# Minibinder mutations against a Megasphaera helix-turn-helix transcriptional regulator

Target, a helix-turn-helix transcriptional regulator from Megasphaera: MDQRITIDTLAQQYLINQTTLKNVFKAVYGTSLAAHIKEHRLLQAAELLCHSQDSMAEIAAKVGYESQSRFSAAFKKRFGELPTQYRKTH

Starting binder: DEDDEDLGDLPPELLASLARFIKENDERARAFLERTPDSDSEFARQARRAISLFRELYRLYSQ

The two are predicted to dock like this:
Amino acid sequence: MDQRITIDTLAQQYLINQTTLKNVFKAVYGTSLAAHIKEHRLLQAAELLCHSQDSMAEIAAKVGYESQSRFSAAFKKRFGELPTQYRKTH
Amino acid sequence: DEDDEDLGDLPPELLASLARFIKENDERARAFLERTPDSDSEFARQARRAISLFRELYRLYSQ
């Protein structure tokens, strides 16, 4: 019935809080869960910038950012330019 | 201090990307378990449960 698997549901089943999950992931694999999630979200945003005409607010929401300003700052840190500029040059 | 990202409801393609990374790096999990005593610390017990979770994730997405 319920086909969707989330990290939160697995964490509940394994009796682990998210802080412990994050600490163990980094200790074992050498990079943080948050960094992997952020990288994926920003790569998805870059695709949307080139593939759609969605606004910056719409893209931020689609990739899971709570605010456009946080999205824009994170995007610039990752790609070296603001999302609006990225769209113009790619 | 605290991680900015909530691990709650992540999209399926992100979970698949994570699963691929976990699968590709499973030898690191094996090495960690080999170096870590079974039951001598709370962190070791929690780490074993967390690694089981990570392995379940890649098992689910390897089909």

All structures and binding effects described here were computed, and none was measured.

## The binder's N-terminal loop and central contacts

Round 1 made the binder mutations Glu5→Ala, Glu13→Val and Arg28→Leu. Loop residue Glu5 had formed a salt bridge with the target's Arg41. In the first helix, Glu13 had grazed target His40 and Gln44, and Arg28 had hydrogen-bonded to the backbone of target Val28. Predicted binding was about level with the starting design, which remained the current lead. The salt bridge and that hydrogen bond disappeared while Val13 met target Gln44, so the lost contacts were perhaps minor or offset.

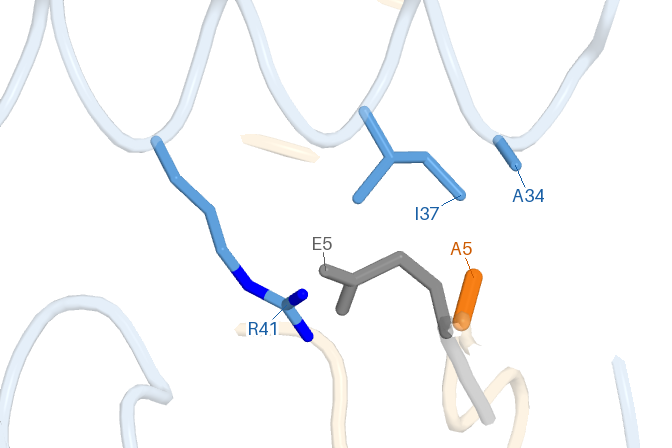
Glu5→Ala near target Ala34, Ile37 and Arg41, with the old side chain gray, the new one orange and target residues blue. These views use one predicted model apiece and draw its polar contacts as dashes; only those that persist from model to model count as bonds in the text.

Round 2 tried Glu5→Tyr, Ile22→His and Gln46→His. Glu5 had paired with the target's Arg41, Ile22 had rested on its Phe25 and Tyr29, and Gln46, in the second helix, on its Thr20. The predicted outcome was a loss of affinity. Tyr5 hydrogen-bonded to target Arg41 and His46 stayed on Thr20, but His22 traded its packing for a hydrogen bond to target Tyr29. A polar group may have suited that aromatic patch poorly.

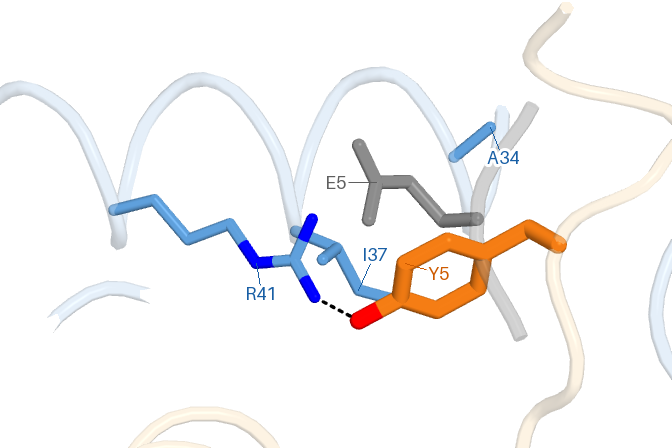
Glu5→Tyr beside target Ala34, Ile37 and Arg41.

Round 3 combined Leu10→Gln, Phe21→Ile and Leu53→Asn. The binder's Leu10 had touched target Ile7 and Ile37; Phe21 had covered target Phe25, Tyr29, Thr31 and His36; and Leu53 had sat among target Leu10, Ala11, Tyr14 and Leu21. This variant fell far short of the current lead in predicted binding. No reliable bound structure emerged, but two polar substitutions and a lost ring probably stripped away too much hydrophobic surface.

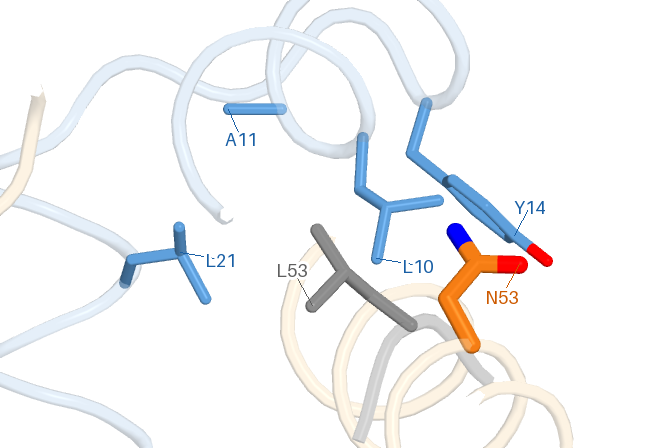
Leu53→Asn, overlaid on the earlier design's pose, with target Leu10, Ala11, Tyr14 and Leu21.

## Along the two binder helices

Round 4 introduced Glu13→Ser, Leu14→Asp and Arg28→Lys. Glu13 had only brushed the target, Leu14 had lain against its Ile37 and His40, and Arg28 against its Val28 and Tyr29. The calculation flagged an affinity gain, and this became the current lead. Ser13 hydrogen-bonded to target His40, Asp14 formed a salt bridge with target Arg41, and Lys28 kept the Tyr29 contact. Short polar side chains seemed to suit this polar edge of the target.

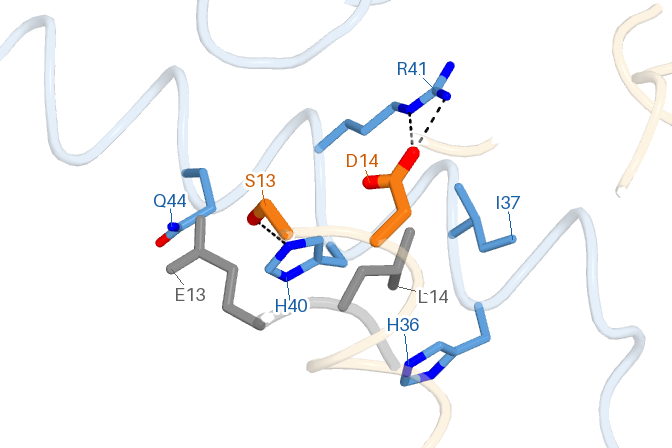
Leu14→Asp and Glu13→Ser with target His36, Ile37, His40, Arg41 and Gln44.

Round 5 made Pro12→Val, Leu18→Ile and Phe32→Tyr, all in the first helix. Pro12 had had no lasting target contact, Leu18 had touched target Phe25, Leu33 and His36, and Phe32 target Ala27 and Val28. Taking these on improved predicted binding, so all were carried forward. Ile18 lay against target Leu33 and Ile37, Tyr32 stayed on Val28, and Val12 still had no steady partner. Binder Ser13, Leu15 and Leu57 also gained contacts, suggesting a subtle reseating of the helices.

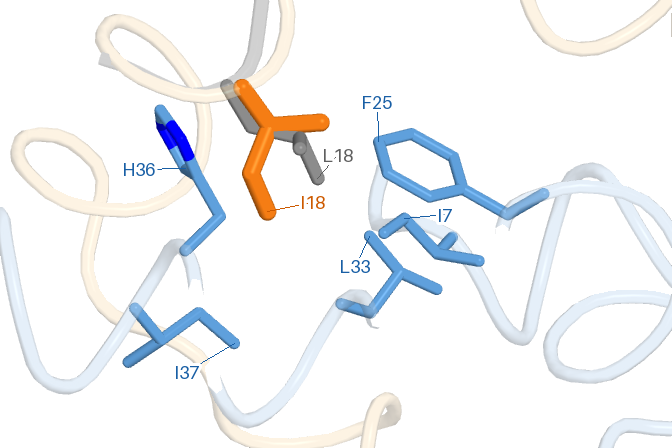
Leu18→Ile among target Ile7, Phe25, Leu33, His36 and Ile37.

Round 6 brought Asp3→Asn, Glu5→Val, Gln46→Leu and Leu53→Met. Asp3 and Glu5 had made backbone hydrogen bonds with the target's Lys22, and Glu5 had also paired with its Arg41. Gln46 had touched target Thr20, and Leu53 the patch around target Tyr14. Predicted binding improved, making this the current lead. Asn3 loosened its contact, while Val5 lost the salt bridge but kept the backbone bond and leaned on target Lys22 and Ala34. Leu46 and Met53 kept their predecessors' partners. Better nonpolar fit was a plausible cause, though no single mutation could be credited.

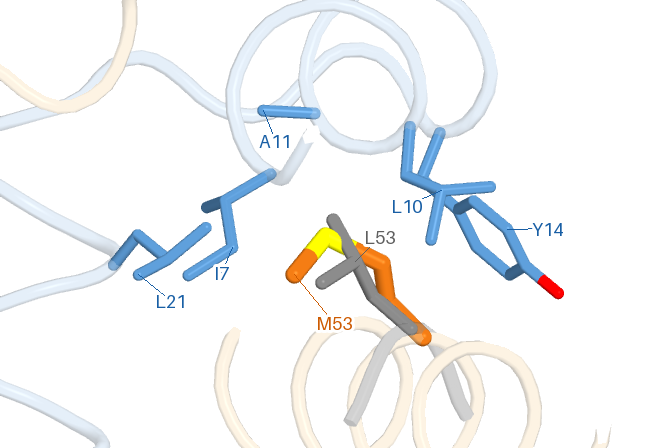
Leu53→Met with target Ile7, Leu10, Ala11, Tyr14 and Leu21.

## The target's hydrophobic face

Round 7 tested Asp1→Glu, Ile18→Gln, Phe43→Tyr and Met53→Pro. Asp1 had skimmed the target's Ala34, Ile18 had touched its Ile7, Leu33 and Ile37, Phe43 its Asn23, Val24 and Ala27, and Met53 its Tyr14 patch. The prediction was a large loss of affinity, with no trustworthy bound arrangement. Proline lacks the backbone NH that a helix needs and probably distorted the second helix, while glutamine at 18 would have put an amide among hydrocarbons.

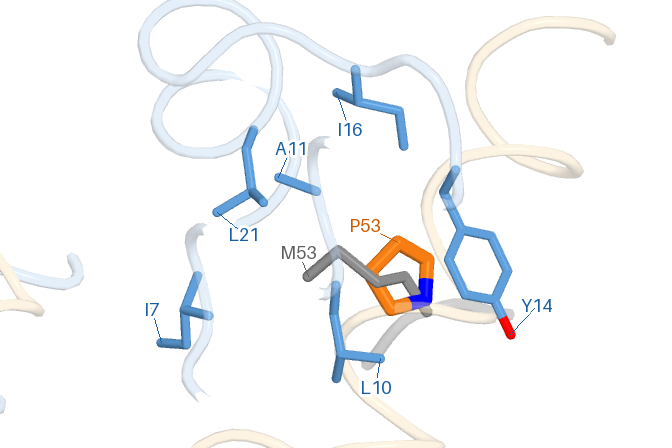
Met53→Pro, overlaid on the earlier design's pose, with target Ile7, Leu10, Ala11, Tyr14, Ile16 and Leu21.

Round 8 applied Leu7→Asn, Ala47→Tyr and Phe54→Leu. Loop residue Leu7 had nestled among target Ile7, Gln18, Lys22 and Leu33. Ala47 had faced target Val24, and Phe54 had spanned target Leu21, Phe25 and Tyr29. The variant greatly underperformed the current lead in modelled binding. Tyr47 still met Val24, but Asn7 hardly reached the target and Leu54 missed Tyr29. Binder Glu2 and Val5 lost contacts too, suggesting that Leu7 had anchored the loop.

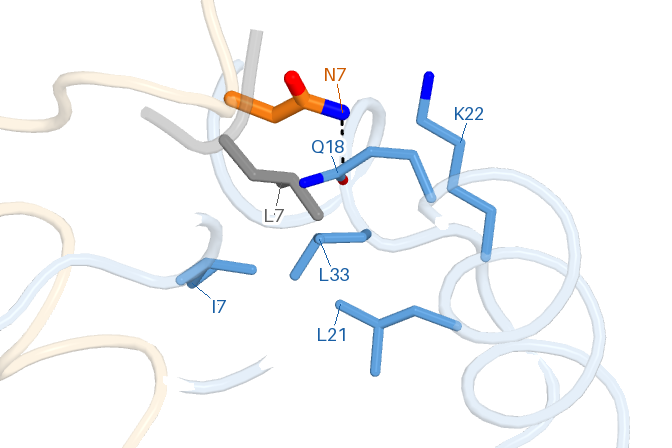
Leu7→Asn near target Ile7, Gln18, Leu21, Lys22 and Leu33.

Round 9 made Phe21→Glu, Ile22→Leu and Leu57→Val. Phe21 and Ile22 had shared the target's Phe25 and Tyr29, with Phe21 also reaching its Thr31 and His36. Leu57 had touched target Ile7 and Leu10. A large affinity loss was flagged in the prediction. Leu22 kept both partners, but Glu21 retained only His36, and the shorter Val57 scarcely reached target Leu10. Replacing a ring with a charge beside the target's aromatics was probably costly.

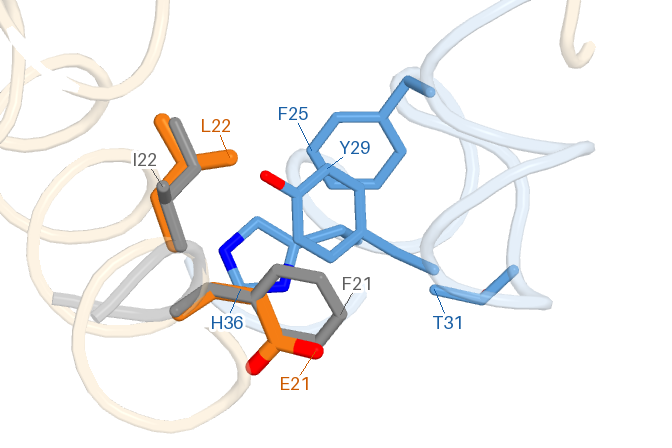
Phe21→Glu and Ile22→Leu with target Phe25, Tyr29, Thr31 and His36.

Round 10 combined Leu10→Asp, Phe43→Asn and Ala50→Leu. The binder's Leu10 had touched target Ile37, Phe43 had covered target Asn23, Val24 and Ala27, and Ala50 had met Val24. With these mutations, binding was expected to weaken greatly. Asp10 sat against nonpolar target Ile7, and Asn43 had no steady contact. Leu50 additionally reached target Leu21 and Phe25, but that bulk either crowded the interface or failed to repay the hydrophobic losses.

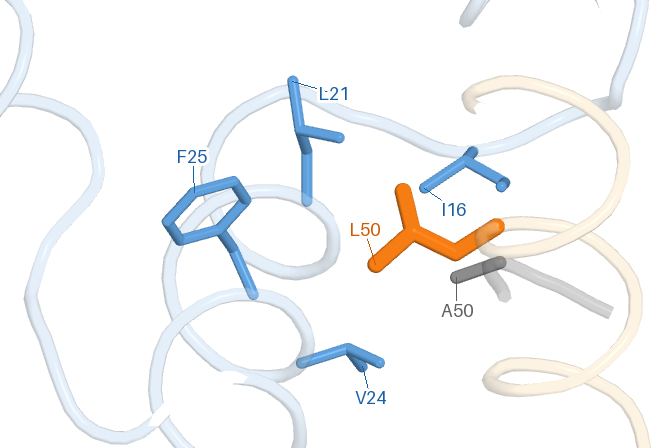
Ala50→Leu with target Ile16, Leu21, Val24 and Phe25.

## The rims around target Tyr14 and Arg41

Round 11 tried Ser17→Gln, Tyr32→Met, Ala47→Gly and Arg49→Ile. Ser17 had hydrogen-bonded to target His36 and His40, while Tyr32 and Ala47 had touched target Val28 and Val24, respectively. Arg49 had bonded to the backbone of target Tyr14 and lain along Ile16. Predicted binding dropped far below the current lead's. Met32 kept its contact, but Gln17 and Ile49 made none of those hydrogen bonds, and Gly47 nearly lost Val24. The missing bonds likely mattered, and glycine may also have destabilized the helix.

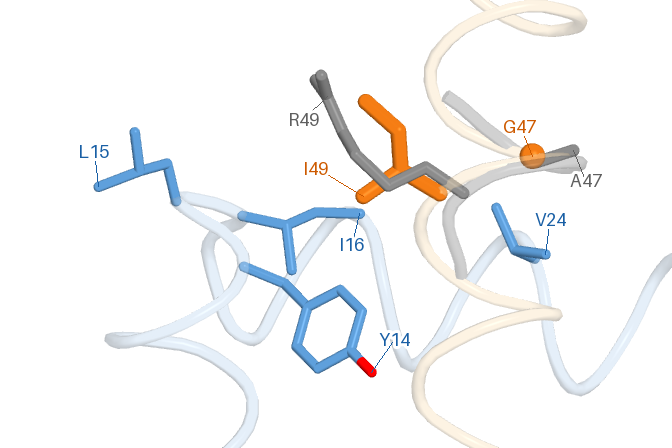
Arg49→Ile and Ala47→Gly with target Tyr14, Leu15, Ile16 and Val24.

Round 12 introduced Glu2→Tyr, Asp14→Arg and Tyr61→Leu. Glu2 and Asp14 had formed salt bridges with the target's Lys26 and Arg41, respectively, and Tyr61 had hydrogen-bonded to the backbone of its Ile5. The predicted result was lower affinity. All three interactions vanished. Arg14 found hydrogen bonds to target His40 and Gln44, but it placed a positive charge beside Arg41, where repulsion probably worked against them.

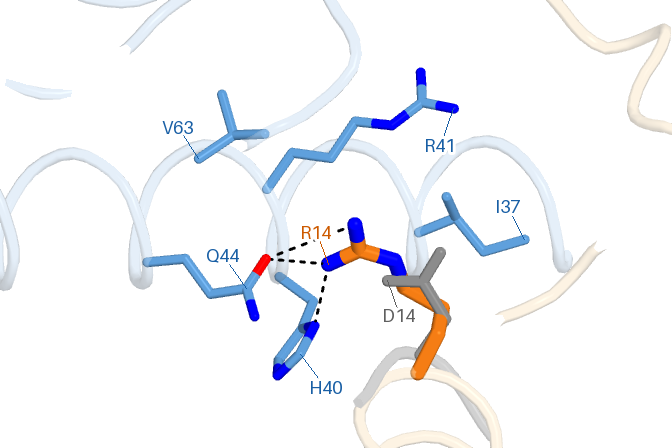
Asp14→Arg near target Ile37, His40, Arg41 and Gln44.

Round 13 made Asp14→Gln, Leu46→Phe, Ser52→Thr and Leu60→Val. Asp14 had paired with the target's Arg41, Leu46 had touched its Thr20, Ser52 had grazed its Tyr14, and Leu60 had met its Ile5 and Leu10. This binder trailed the current lead by a wide margin in computed binding. Phe46 stayed on Thr20 and Thr52 settled against Tyr14, but Gln14 lost the salt bridge and Val60 lost target Leu10. Those losses probably contributed, although the contacts did not explain why the drop exceeded that of round 12.

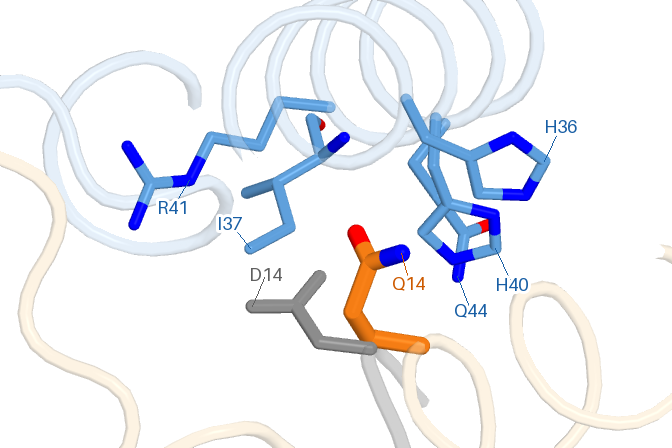
Asp14→Gln with target His36, Ile37, His40, Arg41 and Gln44.

Round 14 tested Ile18→Met, Tyr32→Lys, Arg49→Gln and Ala50→Leu. Ile18 had touched target Ile7, Leu33 and Ile37, Tyr32 target Val28, Arg49 target Tyr14 and Ile16, and Ala50 target Val24. The model flagged a large affinity loss. Met18 kept the same partners and Lys32 added a bond to the backbone of target Ala27, but Gln49 lost the Tyr14 backbone bond and Ile16. Leu50 again reached more target residues in a design with weaker predicted binding, hinting at crowding.

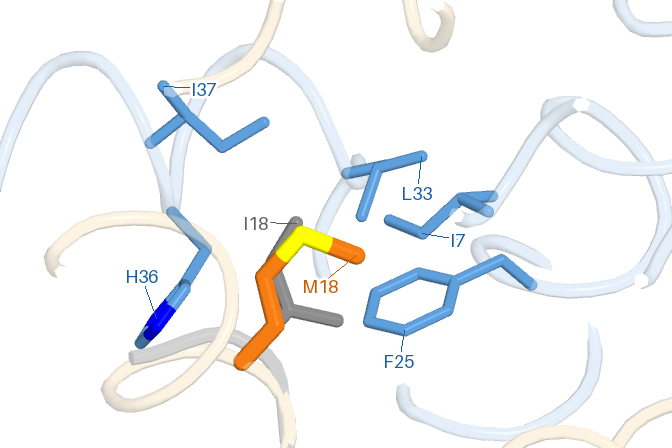
Ile18→Met among target Ile7, Phe25, Leu33, His36 and Ile37.

Round 15 combined Glu2→Lys, Asp14→Tyr, Ser17→Ala and Lys28→Leu. Glu2 and Asp14 had held the salt bridges to target Lys26 and Arg41, Ser17 had bonded to target His36 and His40, and Lys28 had lain on target Tyr29. Adopting these was predicted to weaken binding. Leu28 kept its contact, and the binder's new Tyr14 packed broadly and bonded to target Gln44. That apparently did not make up for losing both salt bridges and the hydrogen bonds to the histidines.

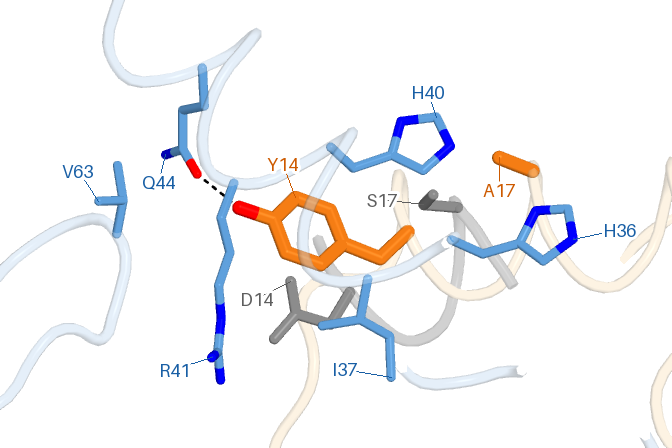
Asp14→Tyr and Ser17→Ala with target His36, Ile37, His40, Arg41 and Gln44.

## Around target Phe25 and Tyr29

Round 16 applied Leu10→Lys, Phe21→Leu and Arg49→Glu. The binder's Leu10 had touched target Ile37, Phe21 target Phe25, Tyr29, Thr31 and His36, and Arg49 target Tyr14 and Ile16. Against the current lead, predicted binding regressed sharply. Lys10 brought a like charge near target Arg41, leucine at 21 missed Thr31, and Glu49 barely reached the target. Repulsion, reduced coverage and the lost Arg49 hydrogen bond could each have contributed.

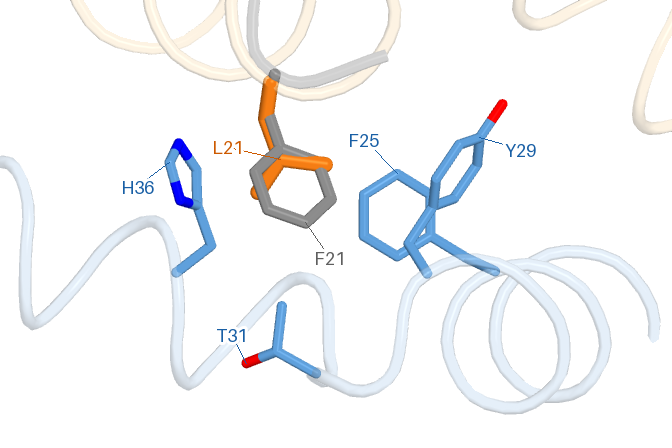
Phe21→Leu with target Phe25, Tyr29, Thr31 and His36.

Round 17 made Arg35→Ile, Phe43→Leu and Phe54→Gln. Arg35 had skimmed the target's Ala27, Phe43 had covered its Asn23, Val24 and Ala27, and Phe54 its Leu21, Phe25 and Tyr29. The predicted outcome was a large loss of affinity. Neither Ile35 nor Leu43 held a steady contact, and Gln54 offered only a hydrogen bond to Tyr29. Even a hydrophobic leucine seemed unable to replace the reach of the ring at 43.

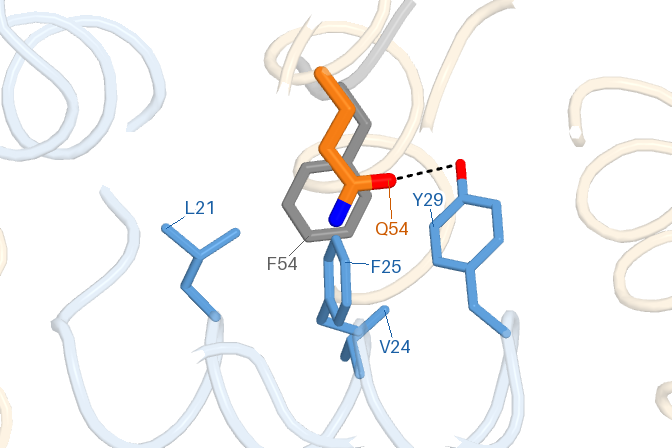
Phe54→Gln with target Leu21, Val24, Phe25 and Tyr29.

## What this target wants from a binder

The best design was the lead from round 6, which carried the mutations of rounds 4, 5 and 6 and was predicted to bind far better than the starting design.

Final binder: DENDVDLGDLPVSDLASIARFIKENDEKARAYLERTPDSDSEFARLARRAISMFRELYRLYSQ

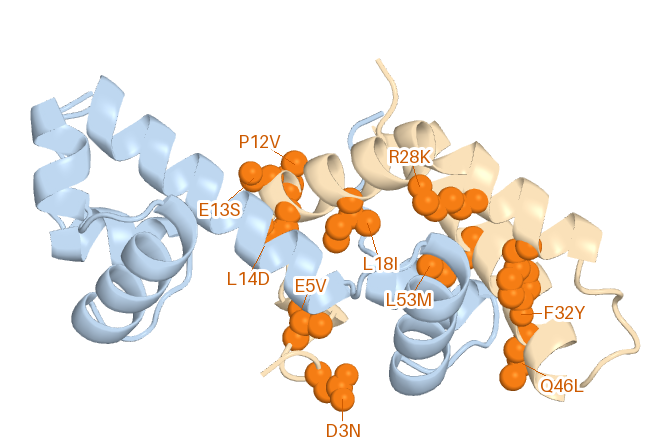
The final complex, with the target pale blue, the binder pale orange and side chains that differ from the start as orange spheres.

Every round changed several residues, so preferences at single positions remained inferences. The predictions favored a broad hydrophobic center, with binder Phe21 and Phe54 on the target's Phe25 and Tyr29, and Phe43 over its Val24 and Ala27. Around those rings they favored aliphatic side chains: leucine at binder positions 7, 10, 57 and 60, isoleucine at 18 and 22, and methionine or leucine at 53. Small alanines at 47 and 50 appeared to suit the close approach to target Val24.

At the rims, the predictions favored specific polar partners: binder Ser13 and Ser17 for target His40, with Ser17 also serving His36; Asp14 for target Arg41; Glu2 for target Lys26; and Arg49 for the backbone of target Tyr14. They disfavored polar or charged residues in the hydrophobic center, smaller replacements for the phenylalanines, positive charge near target Arg41, and proline or glycine within the second helix. Extra contacts from a bulkier side chain did not reliably mean better predicted binding.